# A nanobody against an ester cyclase

The target was an ester cyclase from the Terrabacteria group.

Target sequence: MSTSTNEAIYRRLIEEGFNQGNLAVCDEIVAAGALEHQRGGGGDGTEGAKNTIKYLRSVFADFHITIDELVAVGDKVWARQRGGGTNIGSFAGQPPTGKTAFIDVIDIARFENGKMVEHWGVADQLGMMQALGLMRSPAART

Starting nanobody, numbered sequentially along the chain: DVQLQESGGGLVQAGGSLRLSCAASGSISDFLGIGWWRQAPGKEREFVARIDSDGNIELADSVKGRFTISIDSAENTLALQMNRLKPEDTAVYYCFANDGKPYWGQGTQVTVSS

Predicted complex (target, then binder):
Amino acid sequence: MSTSTNEAIYRRLIEEGFNQGNLAVCDEIVAAGALEHQRGGGGDGTEGAKNTIKYLRSVFADFHITIDELVAVGDKVWARQRGGGTNIGSFAGQPPTGKTAFIDVIDIARFENGKMVEHWGVADQLGMMQALGLMRSPAART
Amino acid sequence: DVQLQESGGGLVQAGGSLRLSCAASGSISDFLGIGWWRQAPGKEREFVARIDSDGNIELADSVKGRFTISIDSAENTLALQMNRLKPEDTAVYYCFANDGKPYWGQGTQVTVSS
């Protein structure tokens, strides 16, 4: 599969799945046995991806991911993103705040035969907690 | 498009009770979450209670033990039973629903006199 094709497939997962809530796109794009390395996520495989989408959209109204930079190299896609929305559900075990916030996200996805088979990700969860007013910011000293 | 209409607000003495109701134009079972928020004059809107799509209930610490949230599926309404009301509970109470997009009711005034 070409690198430009993997970019298109990845963008489709973000736009149709995460931004629009079309969970069926996970059946087309995410391998059933895909390995999820991000801690606290929805788990492995197609069902893990669906669980992640459902969770994020239940916690944030108008949930949206913007891809800021995206590069395909070999069998991987690397993305710098921003994601968030209006906090109307429980985030990290905390009551909803009603605040709107977006945080940085780094995603790496590996593809085989047009399907995502492995995923790594880091979301700025501390930054989200601070933006939602759920903890004091330590950043004043840096 | 979802429309939410609150009712049941009013004036009550401290220690009293009120029951708020919210009628929804769409099926409540289709929401990712539904609940109540409130806003006192000069303050930001704050969370009161919610029920998620799995039926899990969450209440703000300030109302735990006093408020109860429930859904009447037959009537397609959301209710908030408010007991042992305090002057600090005085606010406009808003019904809220999320199906990916946020929907707010117009609000109903609750005033608790000392």
């Amino acid at each position: 599969m070409s690198t430009s094709t993997n970019e298109a497939i990845y963008r489709r997962l973000i736009e149709e799945g995460f931004n629009q809530g079309n969970l069926a796109v996970c059946d087309e794009i995410v391998a059933a046995g895909a390995l999820e390395h991000q801690r606290g996520g929805g788990g492995d495989g197609t069902e893990g991806a669906k669980n992640t989408i459902k969770y994020l959209r239940s916690v944030f109204a108008d949930f949206h991911i913007t891809i800021d930079e995206l590069v395909a190299v070999g069998d991987k896609v690397w993305a710098r993103q921003r994601g968030g929305g209006t906090n109307i559900g429980s985030f990290a075990g905390q009551p909803p705040t009603g605040k709107t916030a977006f945080i940085d996200v780094i995603d790496i996805a590996r593809f085989e035969n047009g399907k995502m088979v492995e995923h790594w990700g880091v979301a700025d969860q501390l930054g989200m907690m601070q933006a939602l007013g759920l903890m004091r910011s330590p950043a004043a000293r840096t | 498009d979802v429309q939410l209409q609150e009712s049941g607000g009013g004036l009550v003495q401290a220690g009293g009770s009120l029951r708020l109701s919210c009628a929804a134009s769409g099926s409540i079972s289709d929401f990712l979450g539904i609940g109540w928020w409130r806003q006192a004059p000069g303050k930001e809107r704050e969370f009161v209670a919610r029920i998620d799509s799995d039926g899990n209930i969450e209440l703000a610490d300030s109302v735990k033990g006093r408020f109860t949230i429930s859904i009447d599926s037959a009537e397609n309404t959301l209710a908030l039973q408010m007991n042992r009301l305090k002057p600090e509970d005085t606010a406009v109470y808003y019904c809220f629903a999320n199906d990916g997009k946020p929907y707010w009711g117009q609000g109903t005034q609750v005033t608790v006199s000392s």

Nothing here was measured; all structures and binding effects were predicted by computation.

## CDR2 and neighbouring CDR1

The first mutant combined R50->I and D54->F. Binder R50 had rested against target G89, while D54 had no steady partner. Predicted engagement of the target intensified, and both edits were kept. I50 only grazed target I88, G89 and P96, but F54 lay against K54 and Y55 of the target helix, and binder E58 reached target P95. An aromatic ring plausibly suited the lysine's aliphatic stem and the tyrosine, though either edit could have supplied the gain.

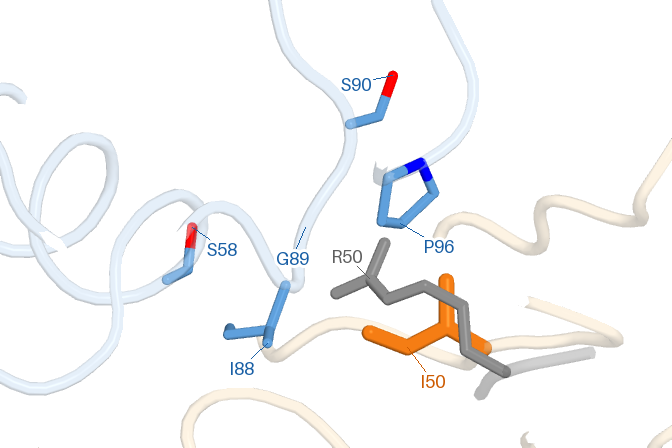
R50->I, with the old side chain gray, the new one orange, and target residues including I88, G89 and P96 blue. Only one of the repeated predictions is pictured each time, with dashes for its possible hydrogen bonds; a bond that most other predictions lack is treated as absent in the text.

Next came L32->V and E58->K, where the leucine had touched target R57 and S58, and the glutamate target P95. Modelled binding trailed far behind the best design so far. No reliable pose emerged, so contacts could not show whether the shorter side chain or the reversed charge was responsible.

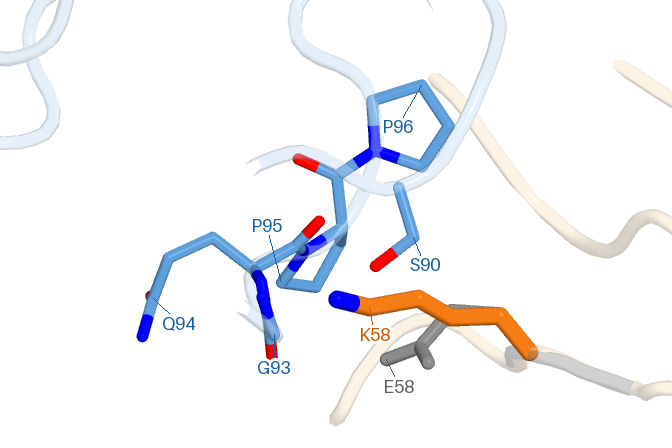
E58->K laid onto the earlier design's pose, near target Q94, P95 and P96.

## CDR3 and the target loop at A61 and D62

N98->L and G100->N changed two hydrogen-bonding residues. N98 had bonded to the backbone of target R57 and touched target A61 and I88, while G100 had paired backbone to backbone with target D62. Together the edits were predicted to be severely detrimental to binding. The binder could not be placed with confidence. Leucine's side chain cannot hydrogen-bond, which may have been part of the cost.

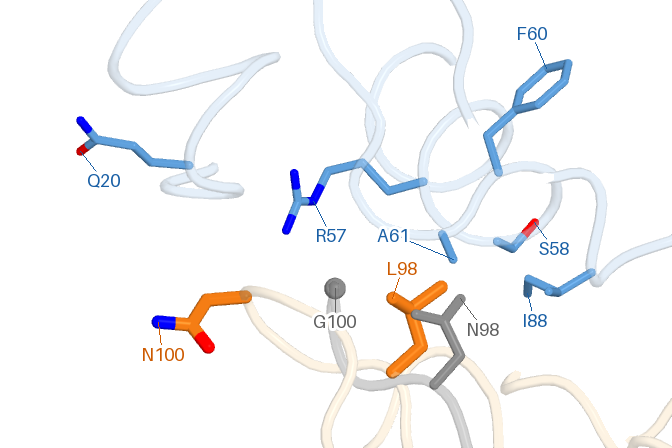
N98->L and G100->N, with target R57, A61 and I88.

P102->L replaced a proline that lay against target A61. It seemed to enhance computed affinity and was carried forward. The leucine kept target A61 and added I88, although binder E58 lost target P95. Its longer nonpolar side chain probably bridged these hydrophobic residues on two target loops.

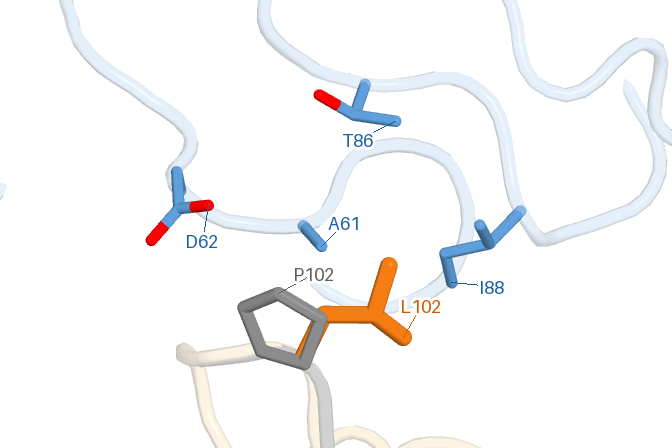
P102->L beside target A61, D62, T86 and I88.

D99->I and G100->W removed an aspartate that brushed target R57 and the glycine bonded to target D62. With both introduced, the nanobody became a weaker binder in the model. I99 found no steady partner. W100 spread over target G21, L23, K54 and R57, with a backbone hydrogen bond to the last, but the D62 bond disappeared. Other contacts shifted, with binder N98 losing target A61 and binder F96 losing target I88. The added surface apparently did not repay the disturbance.

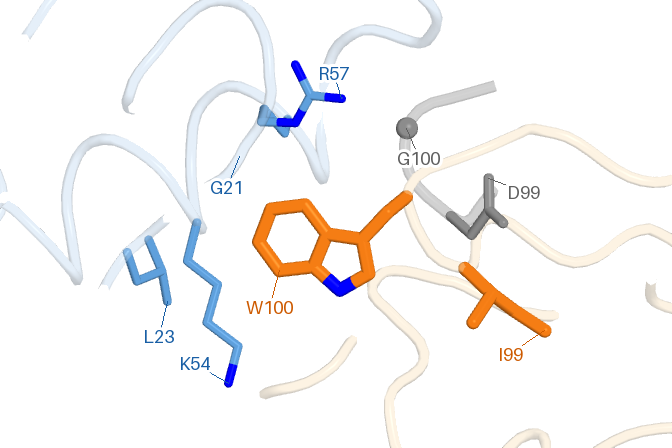
G100->W and D99->I, with target G21, L23, K54 and R57.

## The target helix and the patch around I88

In the mutant with S53->G and F96->L, the serine had skimmed target K54 and S58, and the phenylalanine had leaned on target I88. Computed engagement intensified, and this became the best design so far. G53 made a backbone hydrogen bond to target K54, and L96 retained target I88. Losing the serine side chain may have let the backbone approach the helix, though neither edit was tested alone.

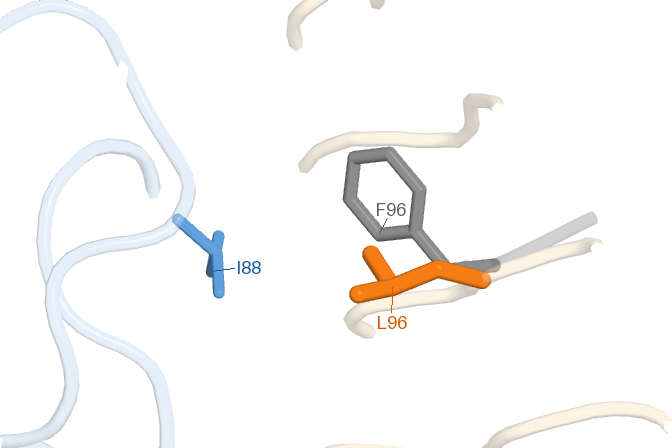
F96->L beside target I88.

L32->Y and F54->D altered the leucine on target R57 and S58 and the ring on target K54 and Y55. Predicted binding resembled that of the best design so far, which stayed in place. Y32 kept both contacts and added a hydrogen bond to target R57, whereas D54 held nothing steadily. A gain may have offset a loss, or both effects may have been small.

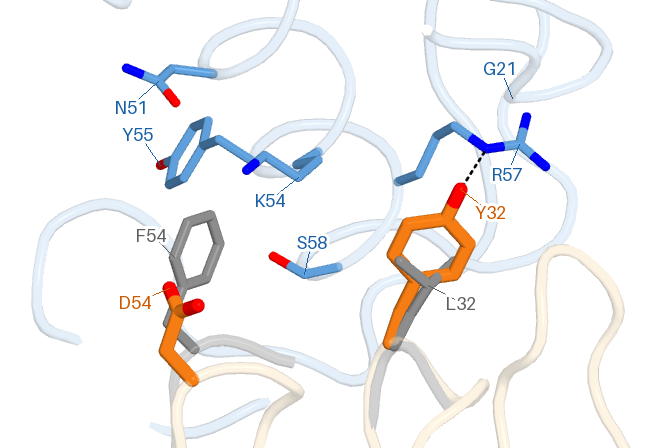
L32->Y and F54->D, with target K54, Y55, R57 and S58.

L32->A and L102->F replaced two leucines, the first on target R57 and S58, the second on target A61 and I88. The pair was predicted to be highly detrimental to binding. Without a dependable pose, lost packing at 32 and crowding at 102 remained only guesses.

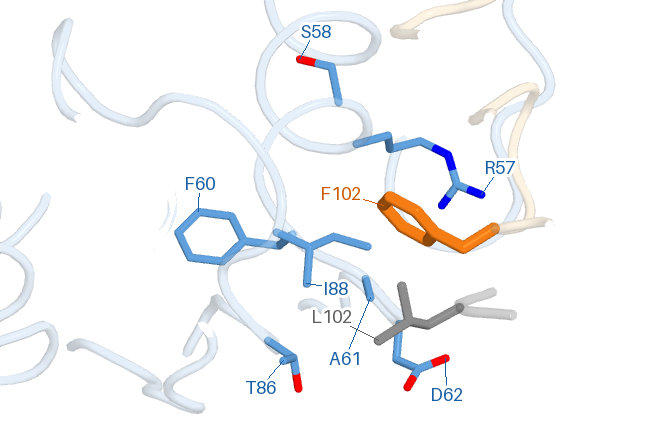
L102->F, with target residues including A61, D62 and I88.

L32->I and G53->D changed that same helix-facing leucine and the glycine bonded to target K54. They seemed to diminish modelled affinity. I32 still touched target R57 and S58, but D53 lost the bond and binder F54 slipped off target Y55. That suggested the side chain added at 53 was the likelier cause.

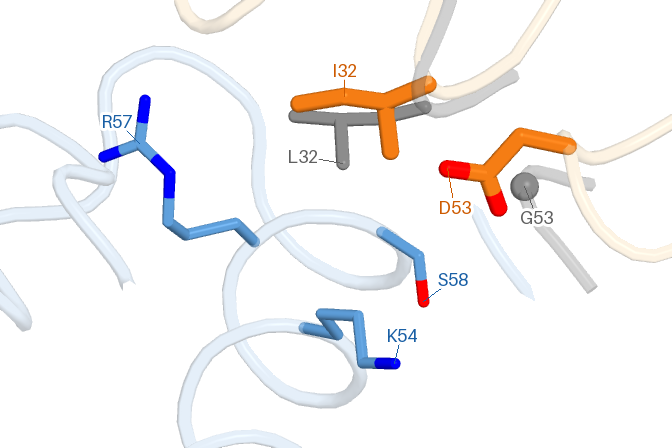
L32->I and G53->D beside target K54, R57 and S58.

L102->S exchanged the leucine spanning target A61 and I88 for a small polar residue. Once it was introduced, the nanobody became a weaker predicted binder. Serine only grazed target A61 and D62, and binder W37 picked up target I88. This single edit supported the idea that position 102 needed nonpolar reach.

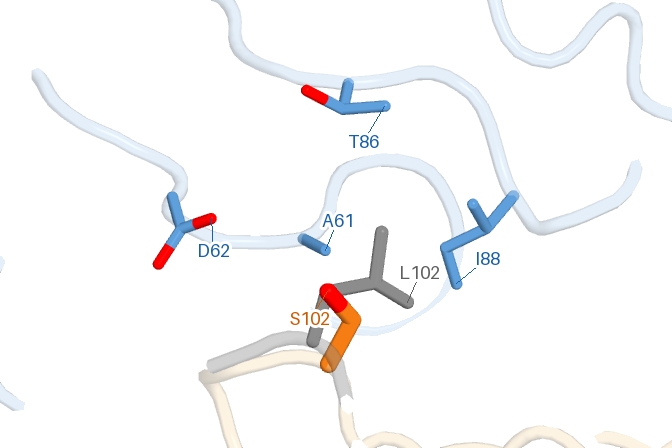
L102->S near target A61, D62, T86 and I88.

L96->F and L102->V changed two leucines that touched target I88, the second also touching target A61. Modelled engagement waned. V102 kept both partners, but F96 hardly met I88; binder N98 also lost target A61, and binder W37 lost target T97. A bulkier ring and a shorter branch may together have seated the binder less snugly.

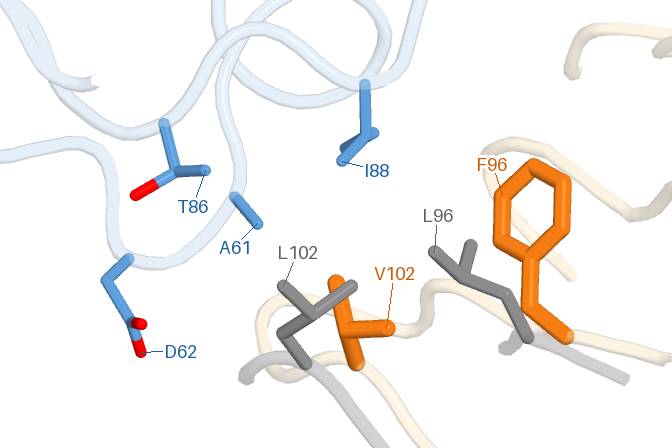
L102->V and L96->F, with target A61, D62, T86 and I88.

## The CDR2 and CDR3 contacts together

F54->L and L102->N replaced the ring on target K54 and Y55 and the leucine on target A61 and I88. Computed binding fell far short of the best design so far. There was no trustworthy pose to inspect, although a polar amide would presumably suit that hydrophobic patch poorly, as serine had.

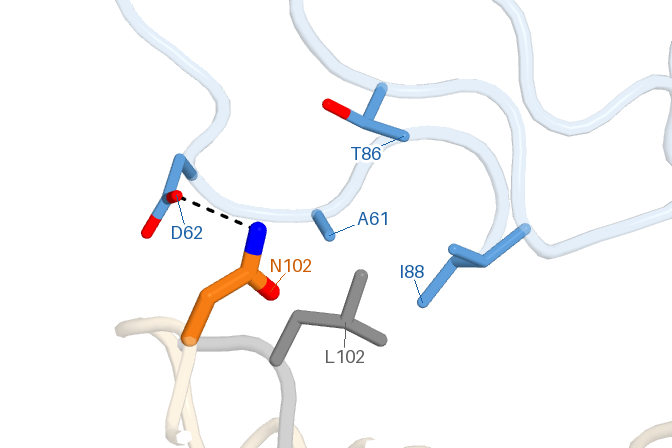
L102->N beside target A61, D62, T86 and I88.

G53->N and G100->E gave side chains to the glycines bonded to target K54 and D62, respectively. This was predicted to be strongly detrimental to binding. Both hydrogen bonds vanished, leaving N53 just brushing target K54 and S58, and E100 brushing target R57 and D62. Those close backbone approaches probably depended on glycine's small size or conformational freedom.

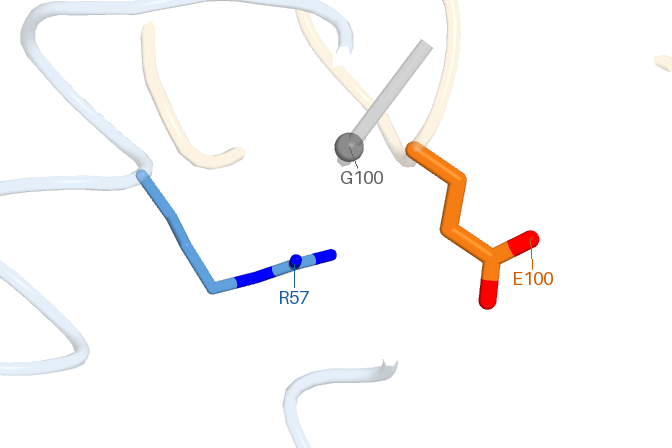
G100->E near target R57.

F54->I and L102->Y again changed the residues covering target K54 and Y55, and target A61 and I88. They seemed to diminish predicted affinity sharply. I54 had no stable contact, while Y102 touched target A61, D62 and T86 but left I88. The tyrosine was perhaps too large for the leucine's place, though the loss at 54 could also have contributed.

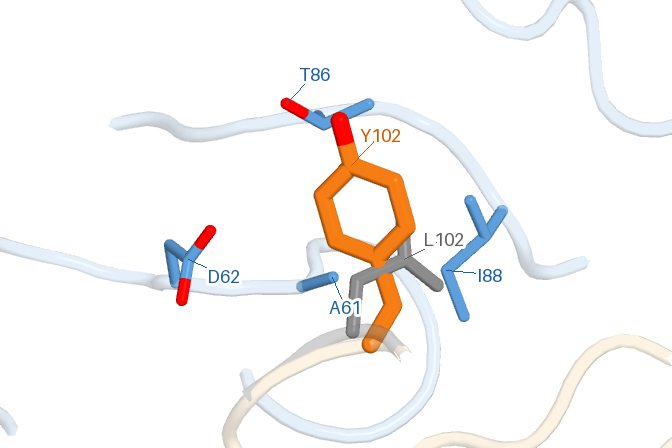
L102->Y with target A61, D62, T86 and I88.

L32->H and G53->K replaced the leucine on target R57 and S58 and the glycine bonded to target K54. With them, the nanobody became a much weaker binder in the model. H32 preserved the leucine's contacts, but K53 lost the bond and binder F54 lost target Y55. Aspartate at 53 had shown the same pattern, suggesting a problem of space more than charge.

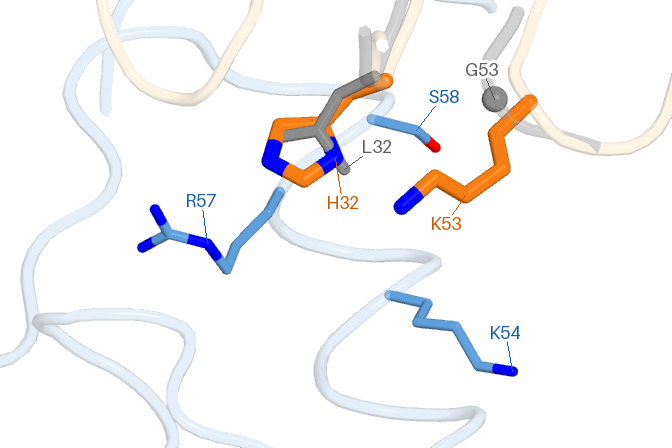
L32->H and G53->K near target K54, R57 and S58.

G100->A and K101->G changed the glycine bonded to target D62 and a lysine that grazed it. Predicted engagement waned greatly. G101 still grazed D62, but A100 lost the bond and only brushed target R57, while binder N98 lost target A61. Even a methyl group may have been too much, although extra flexibility at 101 could not be excluded.

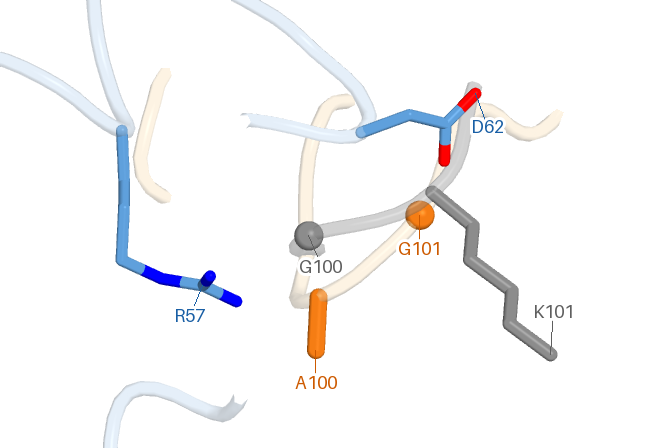
G100->A and K101->G beside target R57 and D62.

F54->V and L96->P replaced the ring on target K54 and Y55 and a leucine on target I88. Modelled binding resembled that of the best design so far, and the edits were not kept. Neither new residue made steady contact, while binder W37 gained target I88. The contacts did not readily explain this tolerance; perhaps F54 and L96 contributed less than their packing suggested.

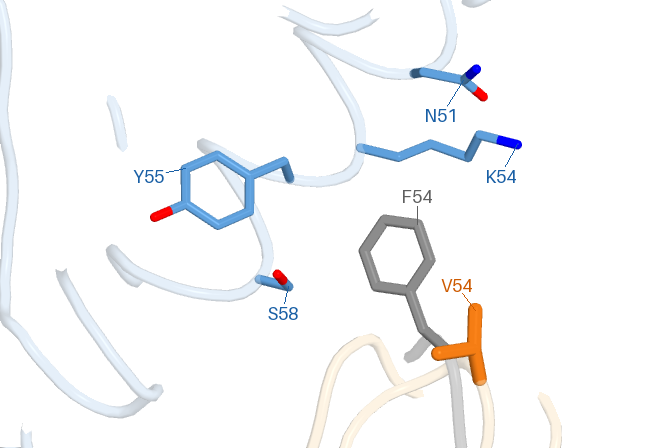
F54->V with target N51, K54, Y55 and S58.

## The whole interface

The best design overall carried R50->I, S53->G, D54->F, F96->L and P102->L. It had a confidently modelled interface and was predicted to bind far better than the start.

Final sequence: DVQLQESGGGLVQAGGSLRLSCAASGSISDFLGIGWWRQAPGKEREFVAIIDGFGNIELADSVKGRFTISIDSAENTLALQMNRLKPEDTAVYYCLANDGKLYWGQGTQVTVSS

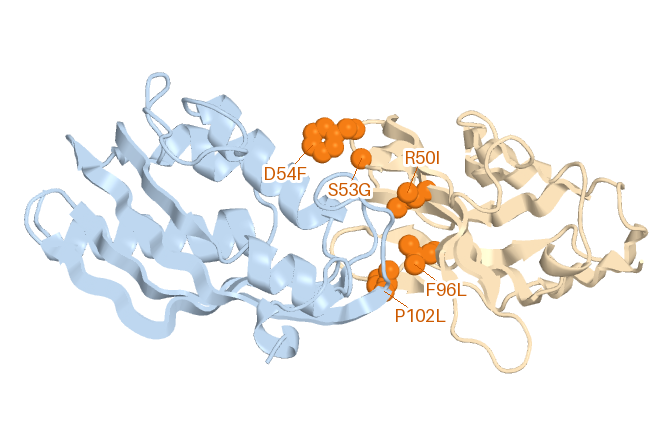
The final complex, with the target pale blue, the binder pale orange and side chains that differ from the start as orange spheres.

The predictions favored glycine at binder positions 53 and 100, allowing backbone hydrogen bonds to target K54 and D62, and asparagine at 98, bonding to the backbone of target R57. The clearest preference, supported by single edits, was for leucine at 102 across target A61 and I88. Binder position 32 accommodated leucine or tyrosine against the helix, while framework W37 and F47, never edited, covered the target loop around P96. Binder F54 and L96 added nonpolar packing but appeared replaceable.

The predictions disfavored side chains in place of either glycine, polar or aromatic residues at 102, and smaller residues at 32, although most of that evidence came from paired edits.